# Fitting a nanobody to protein ninG

The nanobody in this tutorial covers a mostly helical surface of protein ninG, where acidic side chains lie among hydrophobic ones and loop residues complete the site. All structures and binding outcomes here are computed predictions, and none has been measured in an experiment.

Target sequence: MAKRKQLIKKLDTVFSQYIRRRYAKNDVAECFTCGKKDHWKKLQCGHFQSRKHYSTRWDETNCQVQCVGCNMFKGGEQYKFGLKLGEKKAKKLYMLAKQTKKIANFELLEMIEYYKNLNASLTTS

Starting nanobody: QLQLVESGGGLVQAGGSMRLSCAASRNIARDTLGWHRQAPGKQRELVAKIIAKATKYADSVKGRFTISRDNTKNTVYLQMNSLKVEDTAVYYCAAFSPSFYRYYWGQGTQVTVSS

Co-folded model of the target and the binder:
């Protein structure tokens, strides 16, 4: 249990870093819901379907970069979030979030390694 | 969801070369791709993998084997040079989908290295 909790925390960390960086230009990313530009380190990984749903917790469509204003102080701007994703993606994520997904520790380790390598590749381009 | 089909295995003399291919049924640009092998009486072991843009190799094959992929053909390759009798095994193509948190495995191809 302690090992699993640490793996989840580590995956959350490297996944959030990837989400905030993947579309950044010169380390500046744009908030998905309001367009505010800031250094990716000052932005957050917002979730359309709640983080409690492991089926969508690390889904690259469900997670988008958001400023603190949108994510923390405006409830994640869920209406704008859904509009920007579009109806098809929003419906798919809603249905996917209802599914129980069992993820083994070795799968968490593979995901951690995957996003670590993706983050490293962003620094070279 | 993802089917993997290996080809290129067979019999080869020690010191020889062989290239394995693995055709995927969908785009694999975002998957972790690998080759594993299992010799008789031994556990399956990782031989080589591509994870994101990095590659990793088992110590026993470094400098002799090369993993590569062609994303336009949805194919991953294992080039095996300077083959040794101890490389004899069934070689399995594998893909890990970070989107579905799931491994997919091919049926395997036999590689036999004779002295």
């Amino acid at each position: 249990m302690a090992k699993r909790k640490q793996l989840i925390k580590k995956l959350d960390t490297v996944f959030s870093q990837y989400i905030r960086r993947r579309y950044a230009k010169n380390d500046v990313a744009e908030c998905f819901t309001c367009g505010k530009k800031d250094h990716w380190k000052k932005l957050q990984c917002g979730h359309f379907q709640s983080r409690k749903h492991y089926s969508t917790r690390w889904d690259e469509t469900n997670c988008q970069v958001q400023c603190v204003g949108c994510n923390m102080f405006k409830g994640g701007e869920q209406y704008k979030f859904g509009l920007k994703l579009g109806e098809k993606k929003a419906k798919k994520l809603y249905m996917l979030a209802k599914q129980t997904k069992k993820i083994a520790n070795f799968e968490l380790l593979e995901m951690i390694e995957y996003y670590k390598n993706l983050n490293a590749s962003l620094t070279t381009s | 969801q993802l089917q993997l089909v290996e080809s290129g295995g067979g019999l080869v003399q020690a010191g020889g070369s062989m290239r394995l291919s693995c055709a995927a049924s969908r785009n694999i640009a975002r998957d972790t791709l690998g080759w594993h092998r299992q010799a008789p009486g031994k556990q399956r072991e990782l031989v080589a993998k591509i994870i994101a843009k990095a590659t990793k190799y088992a110590d026993s094959v470094k400098g002799r084997f090369t993993i590569s992929r062609d994303n336009t053909k949805n194919t991953v390759y294992l080039q095996m040079n300077s083959l040794k009798v101890e490389d004899t095994a069934v070689y399995y193509c594998a893909a890990f989908s970070p989107s579905f948190y799931r491994y997919y495995w091919g049926q395997g191809t036999q590689v036999t290295v004779s002295s």

Residues are numbered sequentially along each chain, not by an antibody scheme. CDR1, CDR2 and CDR3 are the binder's recognition loops.

## 1. Positions 56 and 96

The binder's Lys56 in CDR2 grazes target Glu113, and its Phe96 in CDR3 rests on target Glu107, Glu110 and Met111. What happens with leucine in place of Lys56 and threonine in place of Phe96?

The predicted loss against the starting design is large, and no reliable binding arrangement emerges. Removing the broad aromatic ring is a plausible cause, though either substitution could contribute.

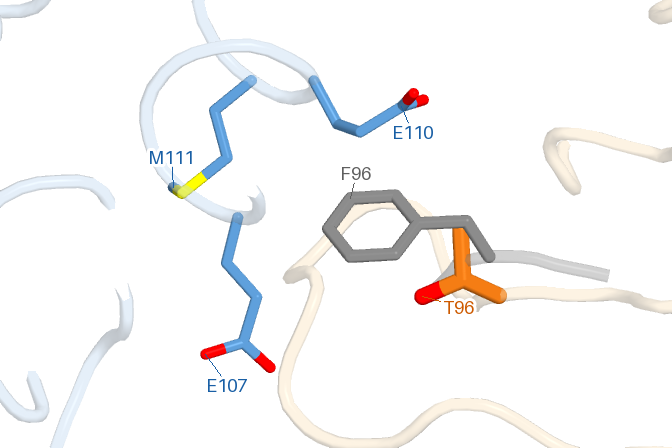
Threonine (orange) in place of binder Phe96 (gray), with target Glu107, Glu110 and Met111 (blue). Each close-up shows one of several predicted models, with close polar atoms joined by dashes; some don't hold up in repeat predictions, and the text doesn't count them.

## 2. Position 98

In CDR3, Pro98 lies against target Met111 and Tyr114. How does tryptophan fare in its place?

It brings a predicted loss. Tryptophan keeps both partners and adds target Tyr115, but binder Phe96 loses contact with target Glu110. The bulk probably shifts the loop.

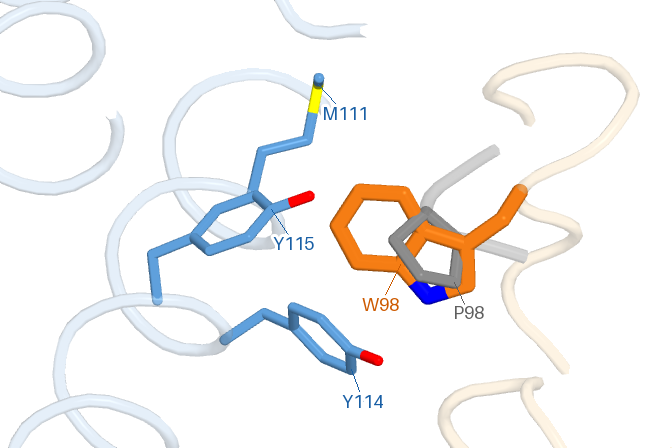
Tryptophan in place of binder Pro98, with target Met111, Tyr114 and Tyr115.

## 3. Positions 30 and 56

Arg30 in CDR1 forms a salt bridge with target Glu60 and hydrogen bonds with target Tyr114, while binder Lys56 brushes target Glu113. What follows from glutamate in place of Arg30 and asparagine in place of Lys56?

A large predicted loss follows, leaving the binder's placement uncertain. Glutamate may repel target Glu60, although the paired substitutions cannot be separated.

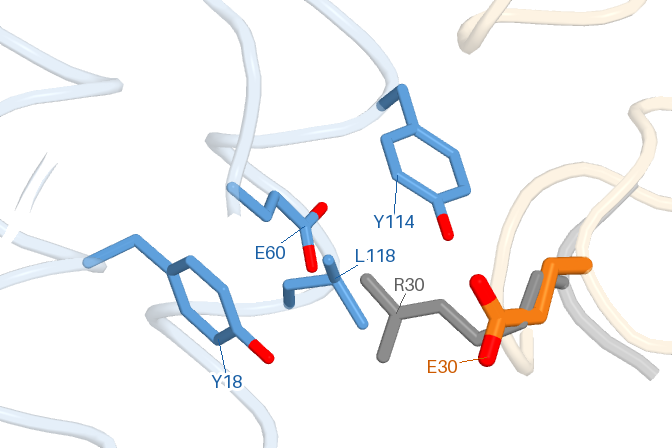
Glutamate in place of binder Arg30, with target Tyr18, Glu60, Tyr114 and Leu118.

## 4. Positions 100 and 101

In CDR3, Phe100 just reaches target Lys101, and Tyr101 leans on target Lys101, Ile103 and Met111. What about tyrosine in place of Phe100 and asparagine in place of Tyr101?

The pair gives a predicted loss. Binder Tyr100 remains marginal, and the asparagine misses target Ile103. Losing that hydrophobic contact may be the cost.

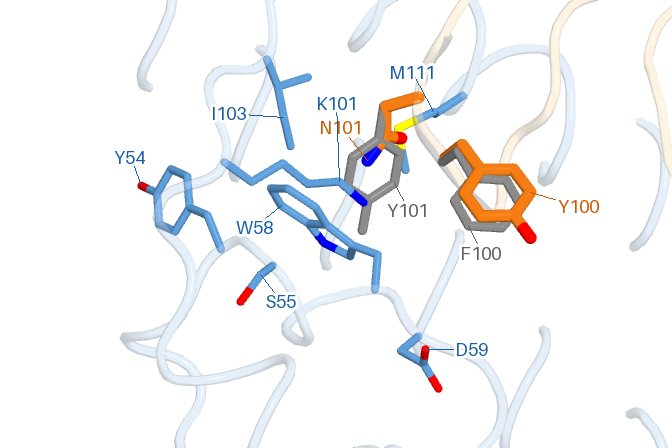
Tyrosine and asparagine in place of binder Phe100 and Tyr101, with target residues including Lys101, Ile103 and Met111.

## 5. Position 101

How does aspartate do in place of binder Tyr101, which touches target Lys101, Ile103 and Met111?

The result is a predicted loss. Aspartate finds no lasting partner, probably because a short, charged side chain suits these largely nonpolar contacts poorly.

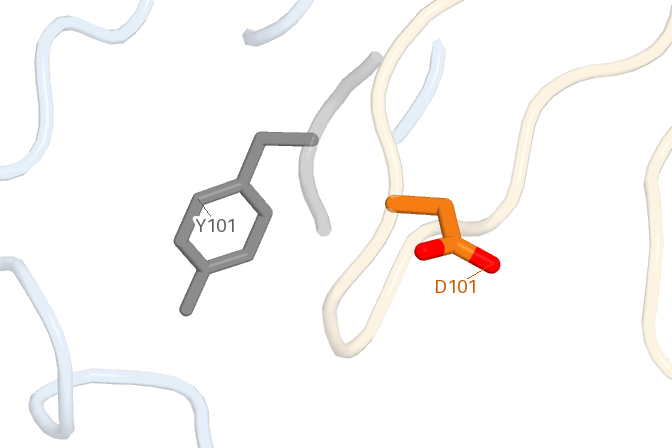
Aspartate in place of binder Tyr101, with the old binder overlaid on the new pose and no target residue near enough to draw.

## 6. Positions 51 and 96

Ile51 in CDR2 sits against target Glu113 and Tyr114, and binder Phe96 against target Glu107, Glu110 and Met111. What comes of alanine in place of Ile51 and leucine in place of Phe96?

A large loss is predicted, with no dependable model of the complex. Both side chains stay hydrophobic but shrink, so one or both may underfill the interface. The start remains the best design so far.

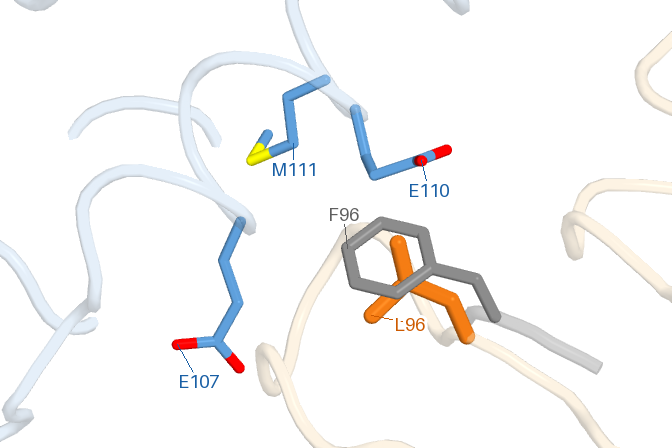
Leucine in place of binder Phe96, with target Glu107, Glu110 and Met111.

## 7. Position 52

Ala52 in CDR2 touches target Asn117 and Leu118. What does valine do in its place?

Valine yields a predicted gain and is carried forward. It keeps both contacts and reaches target Tyr114, suggesting that its branches fill spare room along the helix. Binder Ile51 also picks up target Asn117, and binder Tyr101 meets target Trp58.

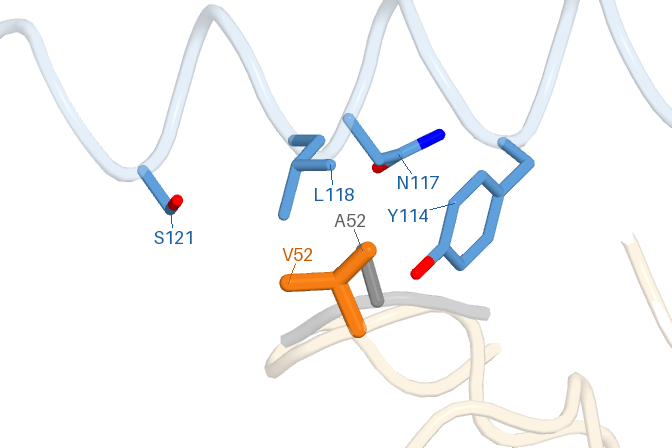
Valine in place of binder Ala52, with target Tyr114, Asn117, Leu118 and Ser121.

## 8. Positions 51 and 52

Binder Ile51 now contacts target Glu113 and Asn117, and binder Val52 covers target Tyr114, Asn117 and Leu118. What happens with valine in place of Ile51 and alanine in place of Val52?

Against the best design so far, this is a predicted loss. Position 51 gains target Tyr114 as position 52 gives it up, and CDR3 loses some packing. Undoing the previous substitution is the likely cause.

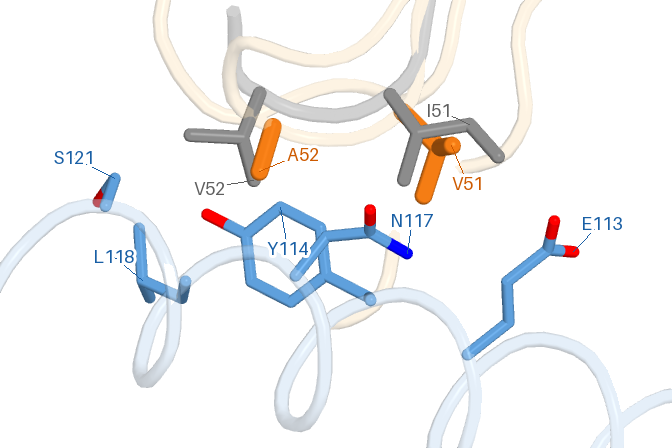
Valine and alanine in place of binder Ile51 and Val52, with target Glu113, Tyr114, Asn117, Leu118 and Ser121.

## 9. Positions 31 and 51

Asp31 in CDR1 has no consistent target partner, while binder Ile51 meets target Glu113 and Asn117. How about leucine in place of Asp31 and valine in place of Ile51?

Together they produce a predicted gain, and both stay. Valine adds target Tyr114, leucine makes no stable contact, and some contacts elsewhere disappear. These changes do not clearly explain the gain, and neither substitution can take sole credit.

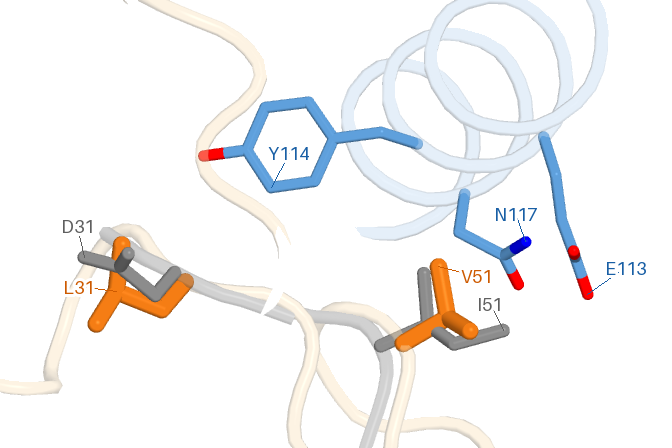
Leucine and valine in place of binder Asp31 and Ile51, with target Glu113, Tyr114 and Asn117.

## 10. Position 51

Binder Val51 nestles against target Glu113, Tyr114 and Asn117. What is the effect of asparagine in its place?

The predicted loss is large. Asparagine forms hydrogen bonds with target Asn117, while binder Lys53 leaves target Ser121. The new bonds probably fail to repay the cost of taking an amide out of water.

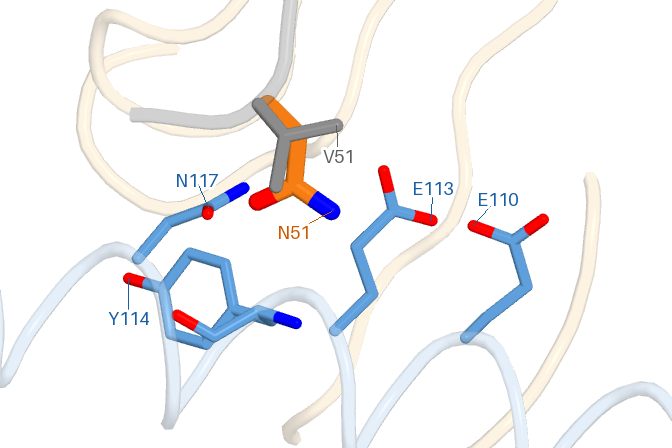
Asparagine in place of binder Val51, with target Glu110, Glu113, Tyr114 and Asn117.

## 11. Position 52

With binder Val52 lying on target Tyr114, Asn117 and Leu118, what does isoleucine do in its place?

Predicted binding is about level, so valine stays. Isoleucine touches the same residues, and its extra carbon apparently adds little.

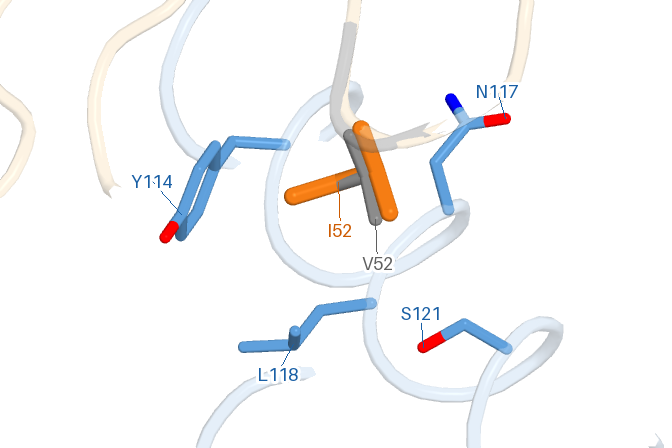
Isoleucine in place of binder Val52, with target Tyr114, Asn117, Leu118 and Ser121.

## 12. Position 96

Binder Phe96 spans target Glu107, Glu110 and Met111. How does lysine fare in its place?

It causes a large predicted loss. Lysine forms a salt bridge with target Glu110, but the ring's packing vanishes, binder Lys49 loses its own bridge to that glutamate, and binder Tyr103 loses its packing. Despite the nearby acids, this spot seems to need a nonpolar face.

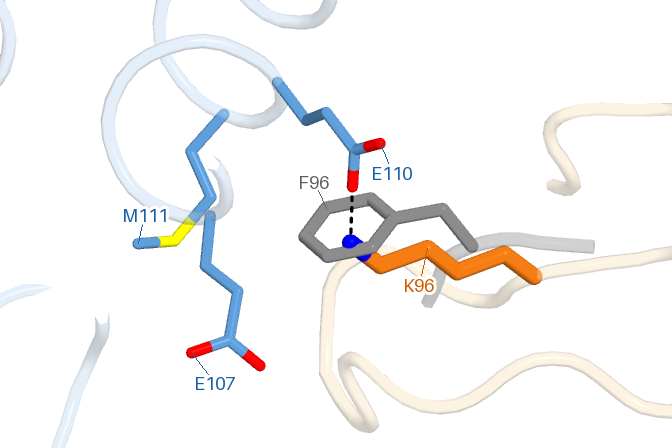
Lysine in place of binder Phe96, with target Glu107, Glu110 and Met111.

## 13. Position 103

Tyr103 in CDR3 lies against target Phe106 and Glu110, hydrogen bonding to the latter. What follows from lysine in its place?

The prediction hardly moves, and tyrosine is kept. Lysine makes a salt bridge with target Glu110, which may offset the lost packing.

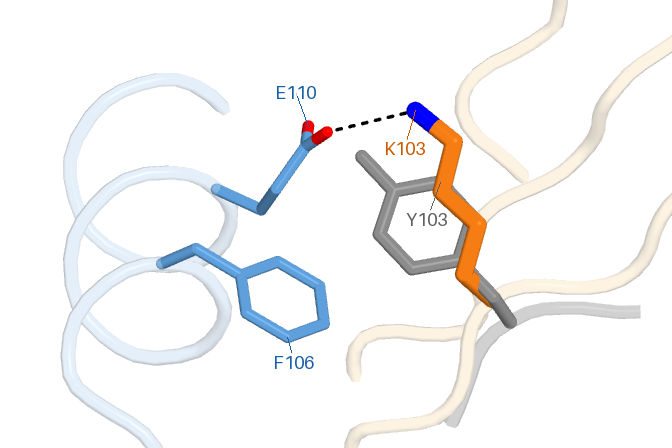
Lysine in place of binder Tyr103, with target Phe106 and Glu110.

## 14. Position 56

In the best design so far, binder Lys56 forms a salt bridge with target Glu113. What about arginine in its place?

Predicted binding is essentially unchanged, so lysine remains. Arginine makes the same bridge, suggesting that either positive side chain serves.

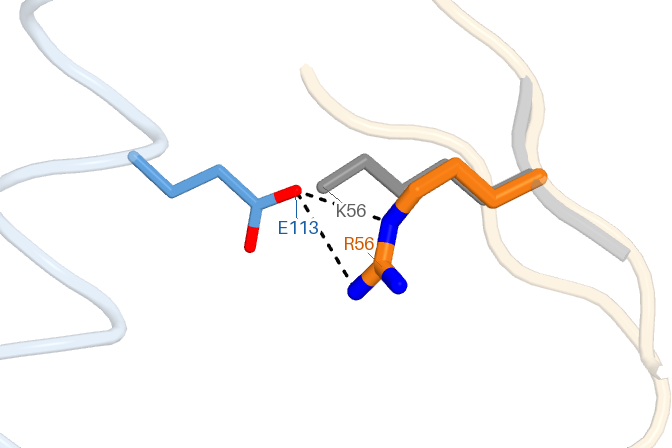
Arginine in place of binder Lys56, with target Glu113.

## 15. Position 30

Binder Arg30 still pairs its charge with target Glu60. What happens with lysine in its place?

Neither gain nor loss is predicted, and arginine stays. Lysine only skims target Glu60 and Tyr114, so a firm salt bridge here appears dispensable, at least while the charge stays positive.

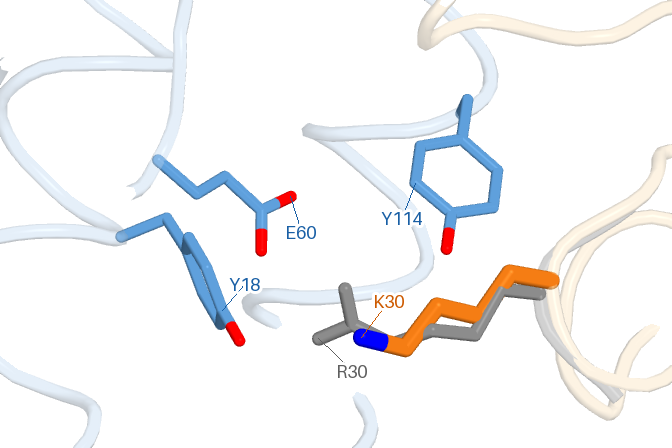
Lysine in place of binder Arg30, with target Tyr18, Glu60 and Tyr114.

## 16. Position 101

Binder Tyr101 now hydrogen bonds to the backbone of target Tyr54 and rests on target Lys101, Ile103 and Met111. What comes of alanine in its place?

Alanine gives a predicted gain and is carried forward. It touches only target Ile103, while binder Phe100 gains a backbone hydrogen bond to target Lys101. A small nonpolar residue may let the loop settle while keeping the contact with target Ile103 that asparagine and aspartate lack.

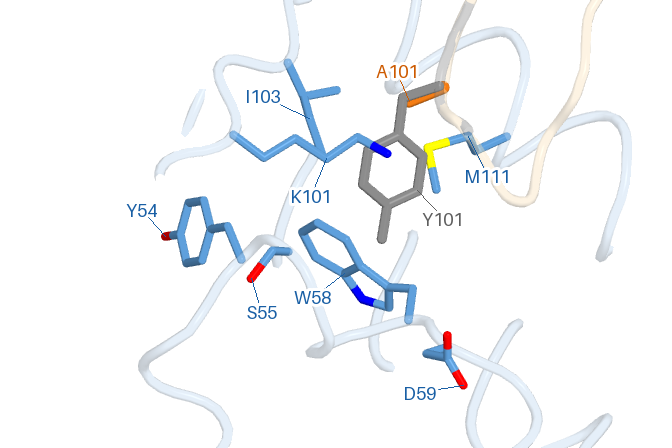
Alanine in place of binder Tyr101, with target residues including Tyr54, Lys101, Ile103 and Met111.

## 17. Position 98

Binder Pro98 now contacts only target Tyr114. How does tryptophan in place of Pro98 do in this setting?

A large predicted loss results. Tryptophan reaches target Glu60, Tyr114 and Tyr115, and the backbone hydrogen bond to target Lys101 moves from binder Phe100 to Ser99. Compact, rigid proline probably maintains a loop shape worth more than the added contacts.

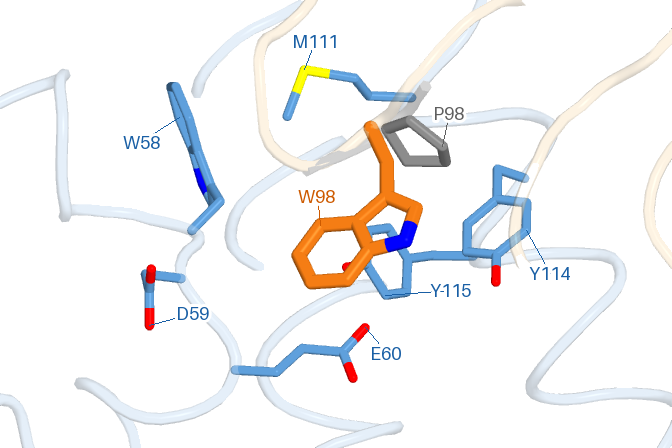
Tryptophan in place of binder Pro98, with target residues including Glu60, Tyr114 and Tyr115.

## 18. Position 96

The ring of binder Phe96 still covers target Glu107, Glu110 and Met111. What does tyrosine do in its place?

It brings a large predicted loss. Tyrosine keeps those partners and hydrogen bonds to the backbone of target Glu107, but binder Phe100 loses its bond to target Lys101. The hydroxyl may displace the loop, though the contacts hardly explain so large an effect.

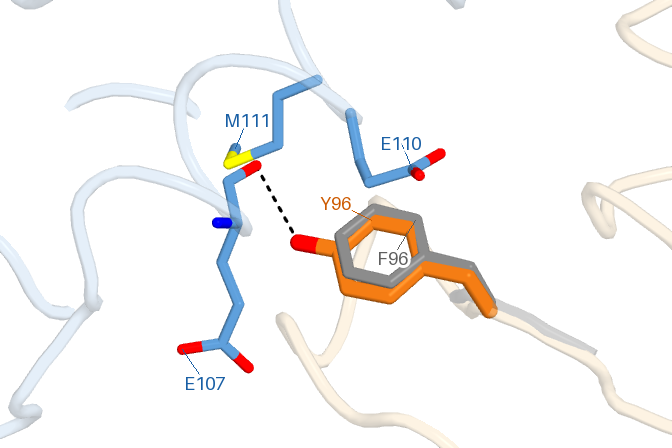
Tyrosine in place of binder Phe96, with target Glu107, Glu110 and Met111.

## What ninG wants from a binder

The overall best design comes from trial 16: QLQLVESGGGLVQAGGSMRLSCAASRNIARLTLGWHRQAPGKQRELVAKIVVKATKYADSVKGRFTISRDNTKNTVYLQMNSLKVEDTAVYYCAAFSPSFARYYWGQGTQVTVSS

It carries leucine in place of Asp31, valine in place of both Ile51 and Ala52, and alanine in place of Tyr101. Its predicted gain over the start is large, and its interface is modelled with confidence.

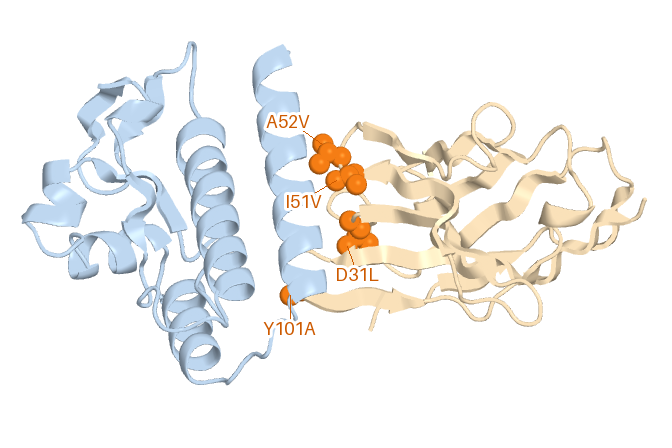
The final complex, with the target pale blue, the binder pale orange and side chains that differ from the start as orange spheres.

The predictions favor closely fitted nonpolar side chains against the target's helical face: valine at binder position 51, valine or isoleucine at 52, phenylalanine at 96 and proline at 98. At binder position 101, they favor a small alanine against target Ile103. Binder Leu31 has no clear interface role.

Around this core, the modelled binder meets target Glu60, Glu110 and Glu113 with positive charges at its positions 30, 49 and 56. Lysine or arginine serves at 30 and 56, while 49 is never varied. Binder position 103 accepts tyrosine or lysine.

The predictions argue against asparagine at binder position 51, aspartate at 101, tryptophan at 98 and every tested replacement of Phe96, even tyrosine. Glutamate at 30 and asparagine at 101 are also suspect, though each is tried only in a pair.